# Variants of a minibinder against a DUF2577 domain-containing protein

The target is a DUF2577 domain-containing protein.

Target sequence: MMLEVLKQIATNTQEAGSPVAVMFGTVTKVSPIEVLVDQRLSLSNDGVSDPSLQTLILTEKVRSLAVNDSVVLLRVQGGQQFVVIDKVV

Starting binder sequence: SNEEEYIFAKLLYQGLKGVPREVAIIFLAHVVYMDSGIDVKFKKEDGKLYIVVTDEDGNVHVIRNKKDLEKFDPELLKILEEIVDKINQ

Modelled complex:
């Protein structure tokens, strides 16, 4: 359960944060997924098989994404990875 | 899988560091509801992001801020506030 995992991580983690951005993007491709963020940054998981190193982090629970869907993302500190939270309807 | 869920949760936790408290609470609520199979949607109006939850009776709850979440789900709000406090230690 996600809530319980979040509680566990919150108890165990003590790292200083950098500024975070809530970002919006448009899905440009779905197999494999590609998202255009802020009209400038095209993000994809091309060539990366290790889930922990992928640029776009999604769960199975994210609804089916289609080309032209709007999505909301969080840029993870370090700027290399983005968590896709869900589409915006 | 449990591994993918953990990676998502860890990166979500990292991505929420420094996000305004009320925004972080709304994002976490969305993720928890989505993971629990509850009908939740992100919506954006005039550049402002909010969530819409449909309960099992079909009633629609618009949650734009912490006050709205408190009215709908005060126990979840309590838990999420603790998580956000730990995120920002």
């Amino acid at each position: 359960m996600m809530l319980e995992v979040l509680k566990q991580i919150a108890t165990n983690t003590q790292e200083a944060g950098s500024p975070v951005a809530v970002m919006f993007g448009t899905v440009t491709k779905v197999s494999p997924i590609e998202v255009l963020v802020d009209q400038r940054l095209s993000l994809s998981n091309d060539g990366v098989s290790d889930p922990s190193l992928q640029t776009l982090i999604l769960t199975e629970k994210v609804r089916s994404l289609a080309v032209n869907d709007s999505v909301v993302l969080l840029r993870v500190q370090g700027g290399q990875q983005f968590v896709v939270i869900d589409k915006v309807v | 899988s449990n591994e993918e869920e953990y990676i998502f949760a860890k990166l979500l936790y990292q991505g929420l560091k420094g996000v305004p408290r009320e925004v972080a609470i709304i994002f976490l609520a969305h993720v928890v509801y989505m993971d629990s199979g509850i009908d939740v949607k992100f919506k954006k109006e005039d550049g402002k992001l909010y969530i819409v939850v449909t309960d099992e009776d079909g009633n629609v709850h618009v949650i734009r801020n912490k006050k709205d979440l408190e009215k709908f789900d005060p126990e979840l709000l309590k838990i999420l506030e603790e998580i956000v406090d730990k995120i920002n230690q």

All structures and binding outcomes described here are computational predictions, not measurements.

## 1. Q14E

Predicted binding is weaker with Q14E than with the starting design, which remains the parent. Gln14, in binder helix 1, only grazes target Glu15, Val76 and Gln77. Glutamate has a similar shape but brings a negative charge near target Glu15. Repulsion is a plausible cause, although the variant has no reliable modelled pose in which to check it.

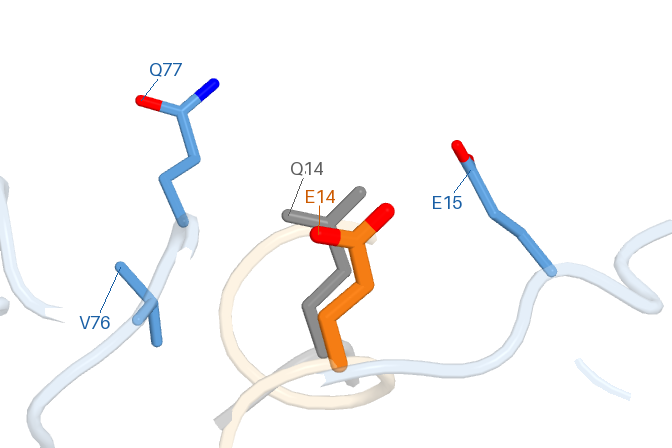
Q14E near target Glu15, Val76 and Gln77, with the old side chain in gray, the new one in orange and target residues in blue. The close-ups each come from a single predicted structure, whose polar contacts are dashed; the discussion ignores those that don't recur across predictions.

## 2. F8Y/L11A

The helix 1 pair F8Y/L11A increases predicted affinity, and this variant becomes the parent. Binder Phe8 lies against target Met2, Ile57, Leu58, Thr59 and Val83. Tyrosine keeps these contacts and adds a hydrogen bond to the backbone of target Val84. An aromatic ring tipped with a hydroxyl suits a largely nonpolar site with a backbone polar group within reach.

Shortening binder Leu11 to alanine preserves contact with target Ile57 but gives up target Val76. Elsewhere, binder Met34 gains contact with target Val62. The new hydrogen bond is an appealing explanation for the gain, but the effects of the two mutations cannot be separated.

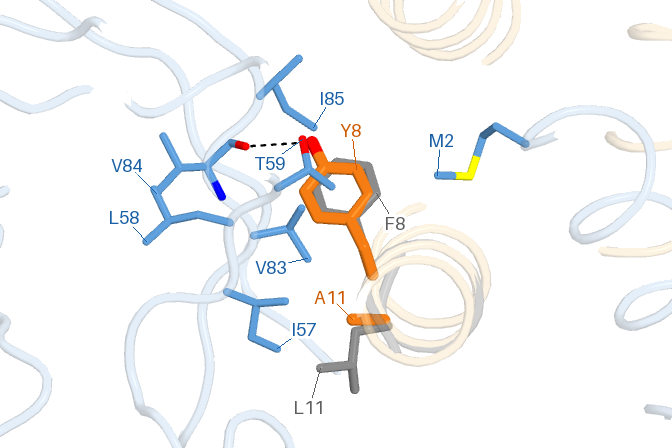
F8Y/L11A with target Met2, Ile57, Leu58, Thr59, Val83 and Val84.

## 3. H30Q/V32I

H30Q/V32I, in helix 2, comes out behind the parent in the prediction and is not kept. Binder His30 both hydrogen-bonds to target Asp86 and rests against it. Glutamine retains the bond but not the packing supplied by the flat ring. Binder Ile32 touches target Leu3 as valine does, while binder Leu76 loses its contact with that leucine. Either the missing ring or crowding by the larger isoleucine could be responsible.

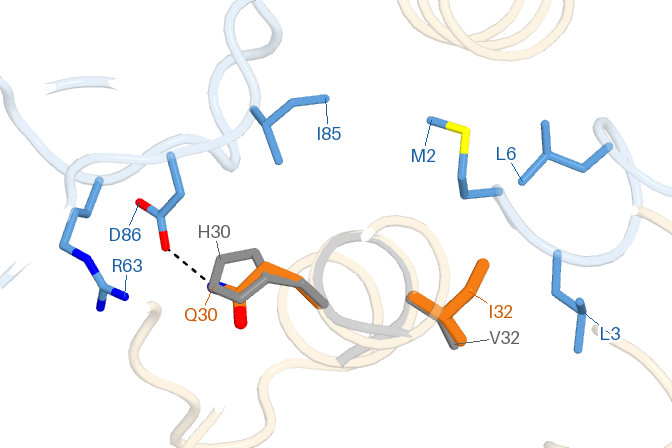
H30Q/V32I with target residues including Leu3, Leu6, Ile85 and Asp86.

## 4. E5V

E5V leaves predicted binding about the same, so the parent is retained. At this helix 1 position, glutamate and valine both lie against target Met1 and Met2, suggesting that the contact needs no charge. Elsewhere, binder Asn2 reaches target Met1, binder Val31 reaches target Met2, and binder Glu4 forms a salt bridge with target Arg63. The backbone of binder Asp35 loses its hydrogen bond to target Lys61. Together these shifts bring no clear benefit.

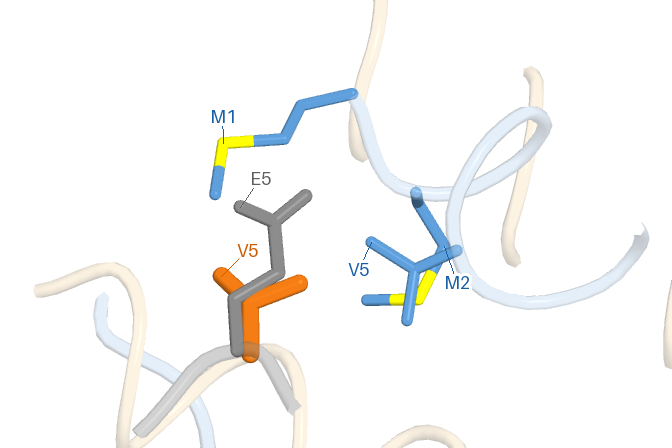
E5V beside target Met1, Met2 and Val5.

## 5. F42I

With F42I, in strand 1, predicted binding is stronger, and the mutation is carried forward alongside F8Y/L11A. Binder Phe42 contacts target Val72, Ile85 and Val88, whereas isoleucine sits against target Asp86 and Val88. The main-chain hydrogen bond with target Val89 persists.

Isoleucine is β-branched and favors strand geometry, so it may support this backbone pairing while still covering nonpolar surface. The effect also spreads: binder Val19 gains contact with target Val22 and binder Ile83 with target Ala10, while binder Phe27 loses target Ile85 and binder Asp35 loses its backbone hydrogen bond to target Lys61. The benefit may therefore reflect how the whole binder settles.

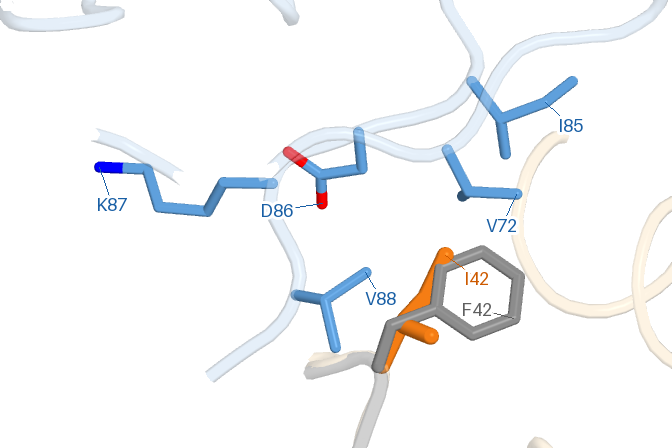
F42I with target Val72, Ile85, Asp86, Lys87 and Val88.

## 6. M34E

Predicted affinity decreases with M34E, and the parent keeps its methionine. Met34, in binder helix 2, lies across target Lys61, Val62 and Asp86. Glutamate still touches Lys61 and makes a backbone hydrogen bond to it, but loses the other packing and places its carboxylate close to that of Asp86. Binder Val31 also loses target Ile85. Charge repulsion and reduced nonpolar contact probably outweigh the gains, which include a hydrogen bond from binder Gln14 to target Glu15.

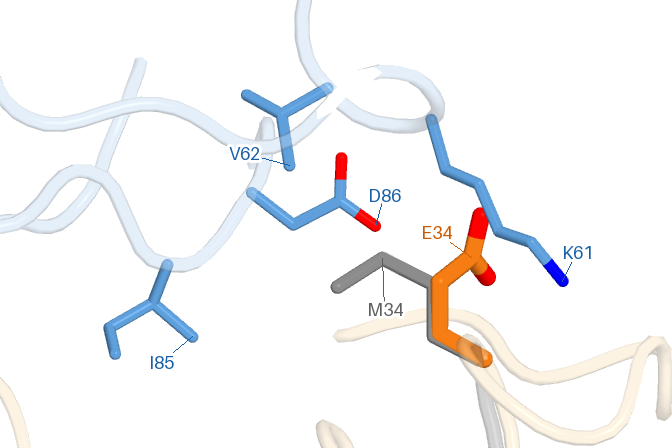
M34E with target Lys61, Val62, Ile85 and Asp86.

## 7. E5D

E5D is roughly level with the parent in the prediction and is not adopted. In the current parent, binder Glu5 touches target Met2 and hydrogen-bonds to its backbone. The shorter aspartate keeps the contact without the bond, and binder Leu12 loses contact with target Leu6. Taken with E5V, this suggests that the glutamate contributes little.

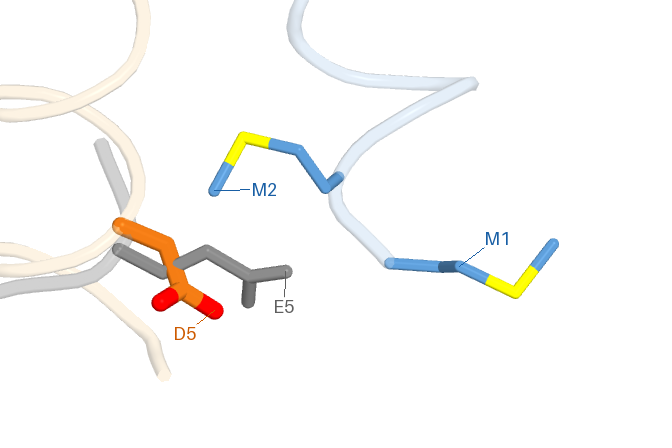
E5D beside target Met1 and Met2.

## 8. E4H/Y8N

Predicted binding is much weaker for E4H/Y8N, and neither helix 1 mutation is kept. In the parent, binder Glu4 forms a salt bridge with target Arg63, and binder Tyr8 occupies the site around target Ile57 and Val83 while bonding to the backbone of target Val84. Histidine removes the negative charge, and asparagine replaces a broad ring with a short polar group. Either could cost binding, but the variant cannot be placed on the target with confidence, so its contacts are unknown.

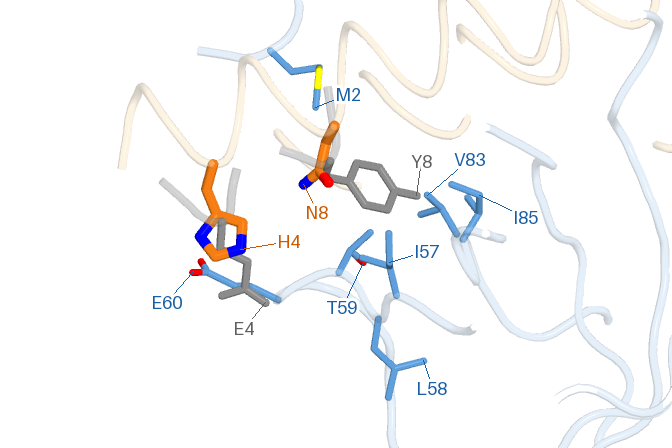
E4H/Y8N with target Met2, Ile57, Leu58, Thr59, Glu60 and Val83.

## 9. D35E/I87M

D35E/I87M makes no appreciable difference to predicted affinity, and the parent stands. Asp35, in binder helix 2, touches target Met2 and hydrogen-bonds to its backbone. The longer glutamate still touches Met2 but also reaches target Thr59 and bonds there instead. In helix 4, binder Ile87 only brushes target Glu15, and methionine finds no consistent partner.

Helix 1 shifts too: binder Ala9 gains target Met2, while binder Leu12, Tyr13 and Lys17 lose interactions with target Leu6, Thr13 and Glu15, respectively. These exchanges may cancel, or each may matter little.

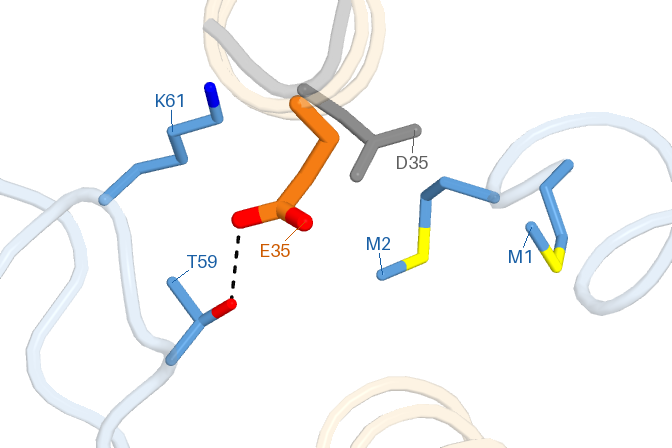
D35E with target Met1, Met2, Thr59 and Lys61.

## 10. E4L

Predicted binding is essentially unchanged by E4L, which is not carried forward. Binder residue 4 trades its salt bridge with target Arg63 for nonpolar contact with target Pro51. The salt bridge thus appears replaceable, as ion pairs competing with water often are. This points to Y8N as the likelier cause of the loss in variant 8, although histidine at position 4 is not tested alone.

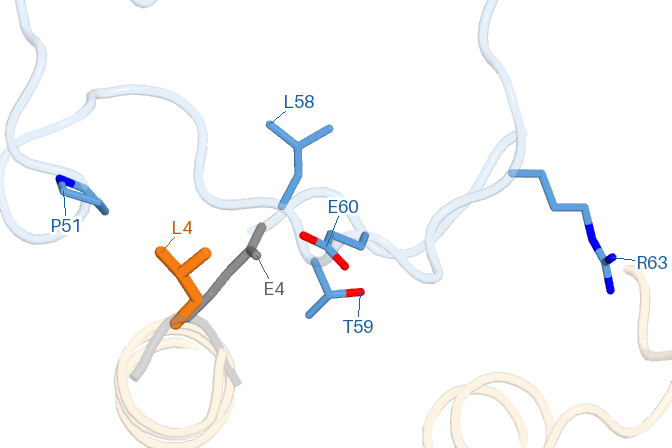
E4L with target Pro51, Leu58, Thr59, Glu60 and Arg63.

## 11. Y8T

Y8T falls far behind the parent in the prediction, and tyrosine stays. Threonine still touches target Met2 and Ile57, but no longer reaches target Leu58, Thr59 or Val83, and the hydrogen bond to the backbone of target Val84 disappears. Binder Leu12 moves from target Leu6 to Val83, among other rearrangements that fail to compensate. A hydroxyl alone is evidently insufficient: the site seems to need the ring, both to fill space and to carry the hydroxyl to its partner.

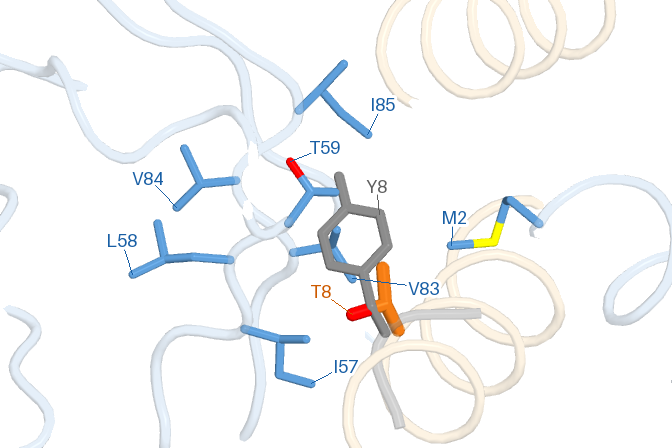
Y8T with target Met2, Ile57, Leu58, Thr59, Val83 and Val84.

## 12. K86F

K86F, in binder helix 4, lowers predicted affinity and is set aside. Lysine rests against target Ala10, and phenylalanine contacts both Ala10 and target Thr11. However, binder Ile83 loses target Ala10, and binder Leu12 loses target Leu6. The rigid ring may gain its own contact at the expense of nearby packing.

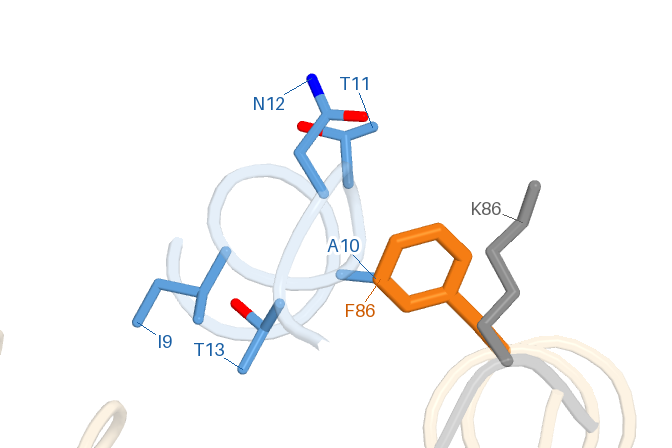
K86F beside target Ile9, Ala10, Thr11, Asn12 and Thr13.

## 13. E5Q/V23L

E5Q/V23L comes out ahead in the prediction and becomes the parent. Binder Glu5 touches and hydrogen-bonds to target Met2, whereas glutamine has no persistent target contact. In helix 2, binder Val23 likewise has none, and leucine only just reaches target Val22. Binder Tyr13 also loses its hydrogen bond and packing with target Thr13, and binder Lys17 loses target Glu15. These contacts do not explain the improvement, and neither mutation can be credited alone.

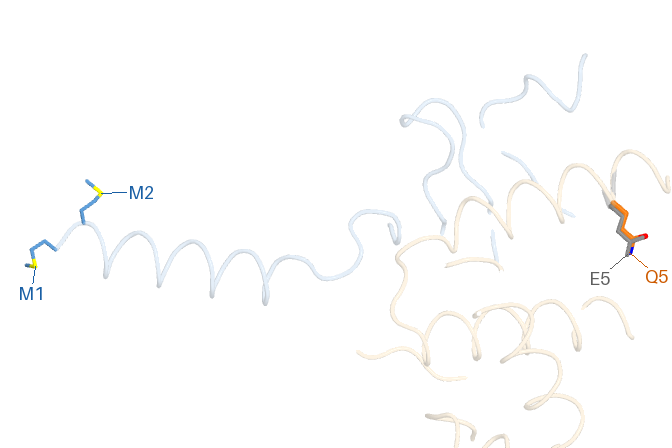
E5Q beside target Met1 and Met2.

## 14. D35R

Predicted affinity decreases sharply with D35R, so aspartate is retained. In this parent, binder Asp35 makes only glancing contact with target Lys61. Arginine lies against target Met2, and binder Leu49 gains target Val88, neither of which accounts for the loss. Since glutamate is tolerated in variant 9, one inference is that a long, positively charged side chain is unfavorable near target Lys61.

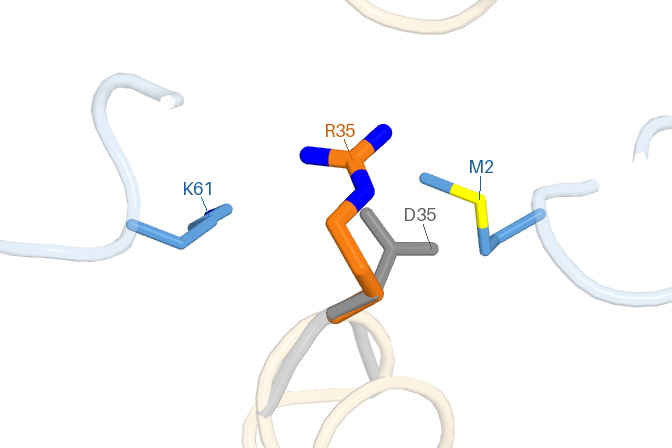
D35R with target Met2 and Lys61, showing the parent binder superimposed on the variant's pose.

## 15. H30M/M34D

For the helix 2 pair H30M/M34D, predicted binding is far weaker, and the parent is unchanged. Both original side chains contact target Asp86: binder His30 hydrogen-bonds to it, and binder Met34 spans it along with target Lys61 and Val62. The variant yields no dependable pose. Chemically, it removes a hydrogen-bond donor and introduces a negative charge near Asp86, echoing M34E, but the share of each mutation is unresolved.

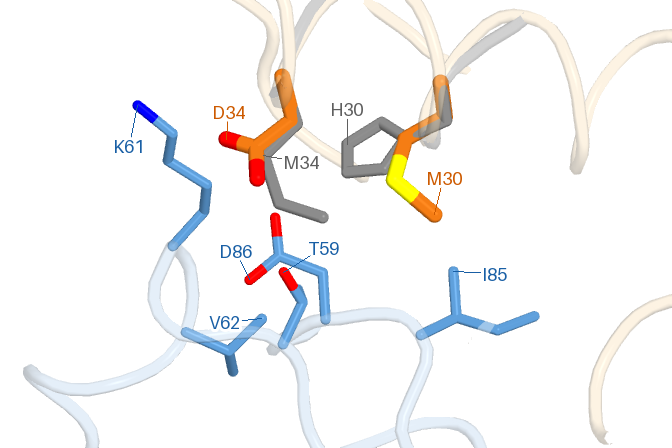
H30M/M34D superimposed on the parent's pose, with target Thr59, Lys61, Val62, Ile85 and Asp86.

## 16. G15D

G15D greatly reduces predicted affinity and is not kept. Gly15, in binder helix 1, lightly touches target Leu74, Arg75 and Val76. The variant's placement is uncertain, but glycine probably allows a close approach that leaves little room for a side chain. Aspartate would add both bulk and charge beside nonpolar residues, a cost that nearby target Arg75 apparently does not offset.

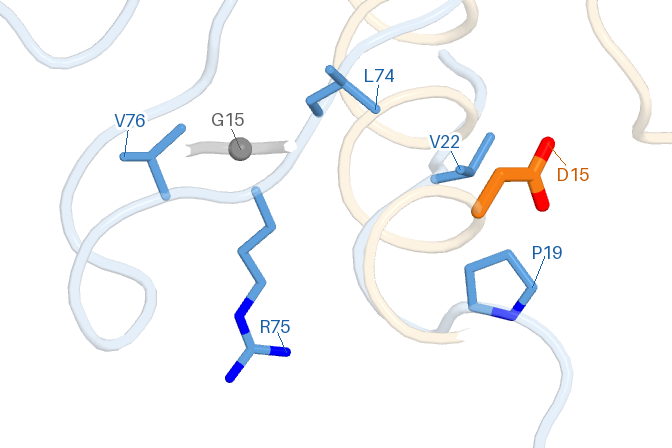
G15D overlaid on the parent's pose, with target Pro19, Val22, Leu74, Arg75 and Val76.

## 17. P20V/M34W

P20V/M34W comes out far behind in the prediction, and the parent is retained. Pro20, in a binder loop, rests on target Pro19, while binder Met34 fits against target Lys61, Val62 and Asp86. No trustworthy complex emerges for the variant. Tryptophan may be too bulky for a site that accommodates flexible methionine, and losing proline may loosen the loop; the two effects are not separated.

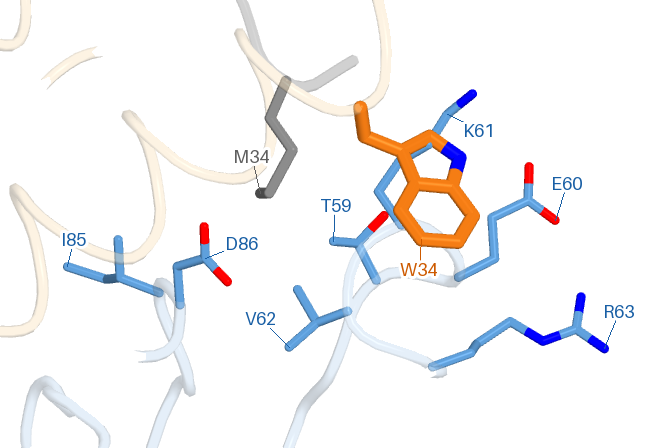
M34W overlaid on the parent's pose, with target residues including Lys61, Val62, Ile85 and Asp86.

## Best design and target preferences

Variant 13 is the best design overall. It carries E5Q/F8Y/L11A/V23L/F42I, its modelled interface is confident, and its predicted binding is much stronger than that of the starting design.

Final binder sequence: SNEEQYIYAKALYQGLKGVPRELAIIFLAHVVYMDSGIDVKIKKEDGKLYIVVTDEDGNVHVIRNKKDLEKFDPELLKILEEIVDKINQ

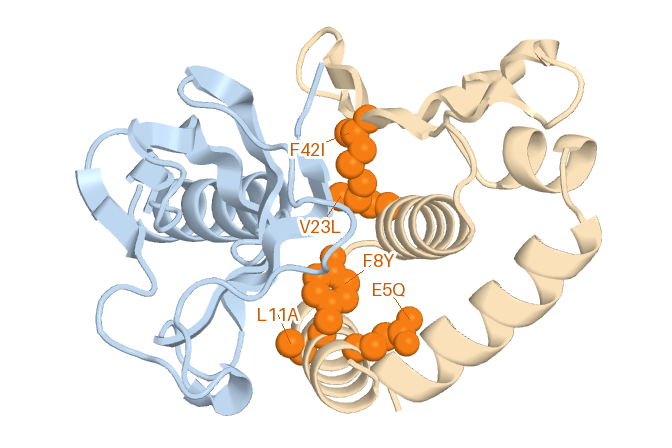
The final complex, with the target in pale blue, the binder in pale orange and side chains that differ from the start as orange spheres.

The predictions favor a largely nonpolar interface secured by well-placed hydrogen bonds. Binder position 8 calls for an aromatic ring, with tyrosine covering target Ile57, Leu58, Thr59 and Val83 and bonding to the backbone of target Val84. At binder position 42, isoleucine is preferred to phenylalanine, lying against target Asp86 and Val88 while its backbone pairs with target Val89. Around target Asp86, the favored combination is binder His30, which both packs and hydrogen-bonds, and the neutral, flexible binder Met34. Binder Phe27 covers target Val22, Val72, Leu74 and Ile85, and binder Lys44 and Leu49 meet target Phe24, although no variant tests these positions.

Binder positions 4 and 5 tolerate changes in charge, and alanine suffices at position 11 alongside Tyr8. The predictions favor keeping glycine at binder position 15 and an acidic residue at 35. They disfavor short polar side chains at 8, acidic ones at 14, 15 and 34, arginine at 35 and phenylalanine at 86, and, less certainly, tryptophan at 34.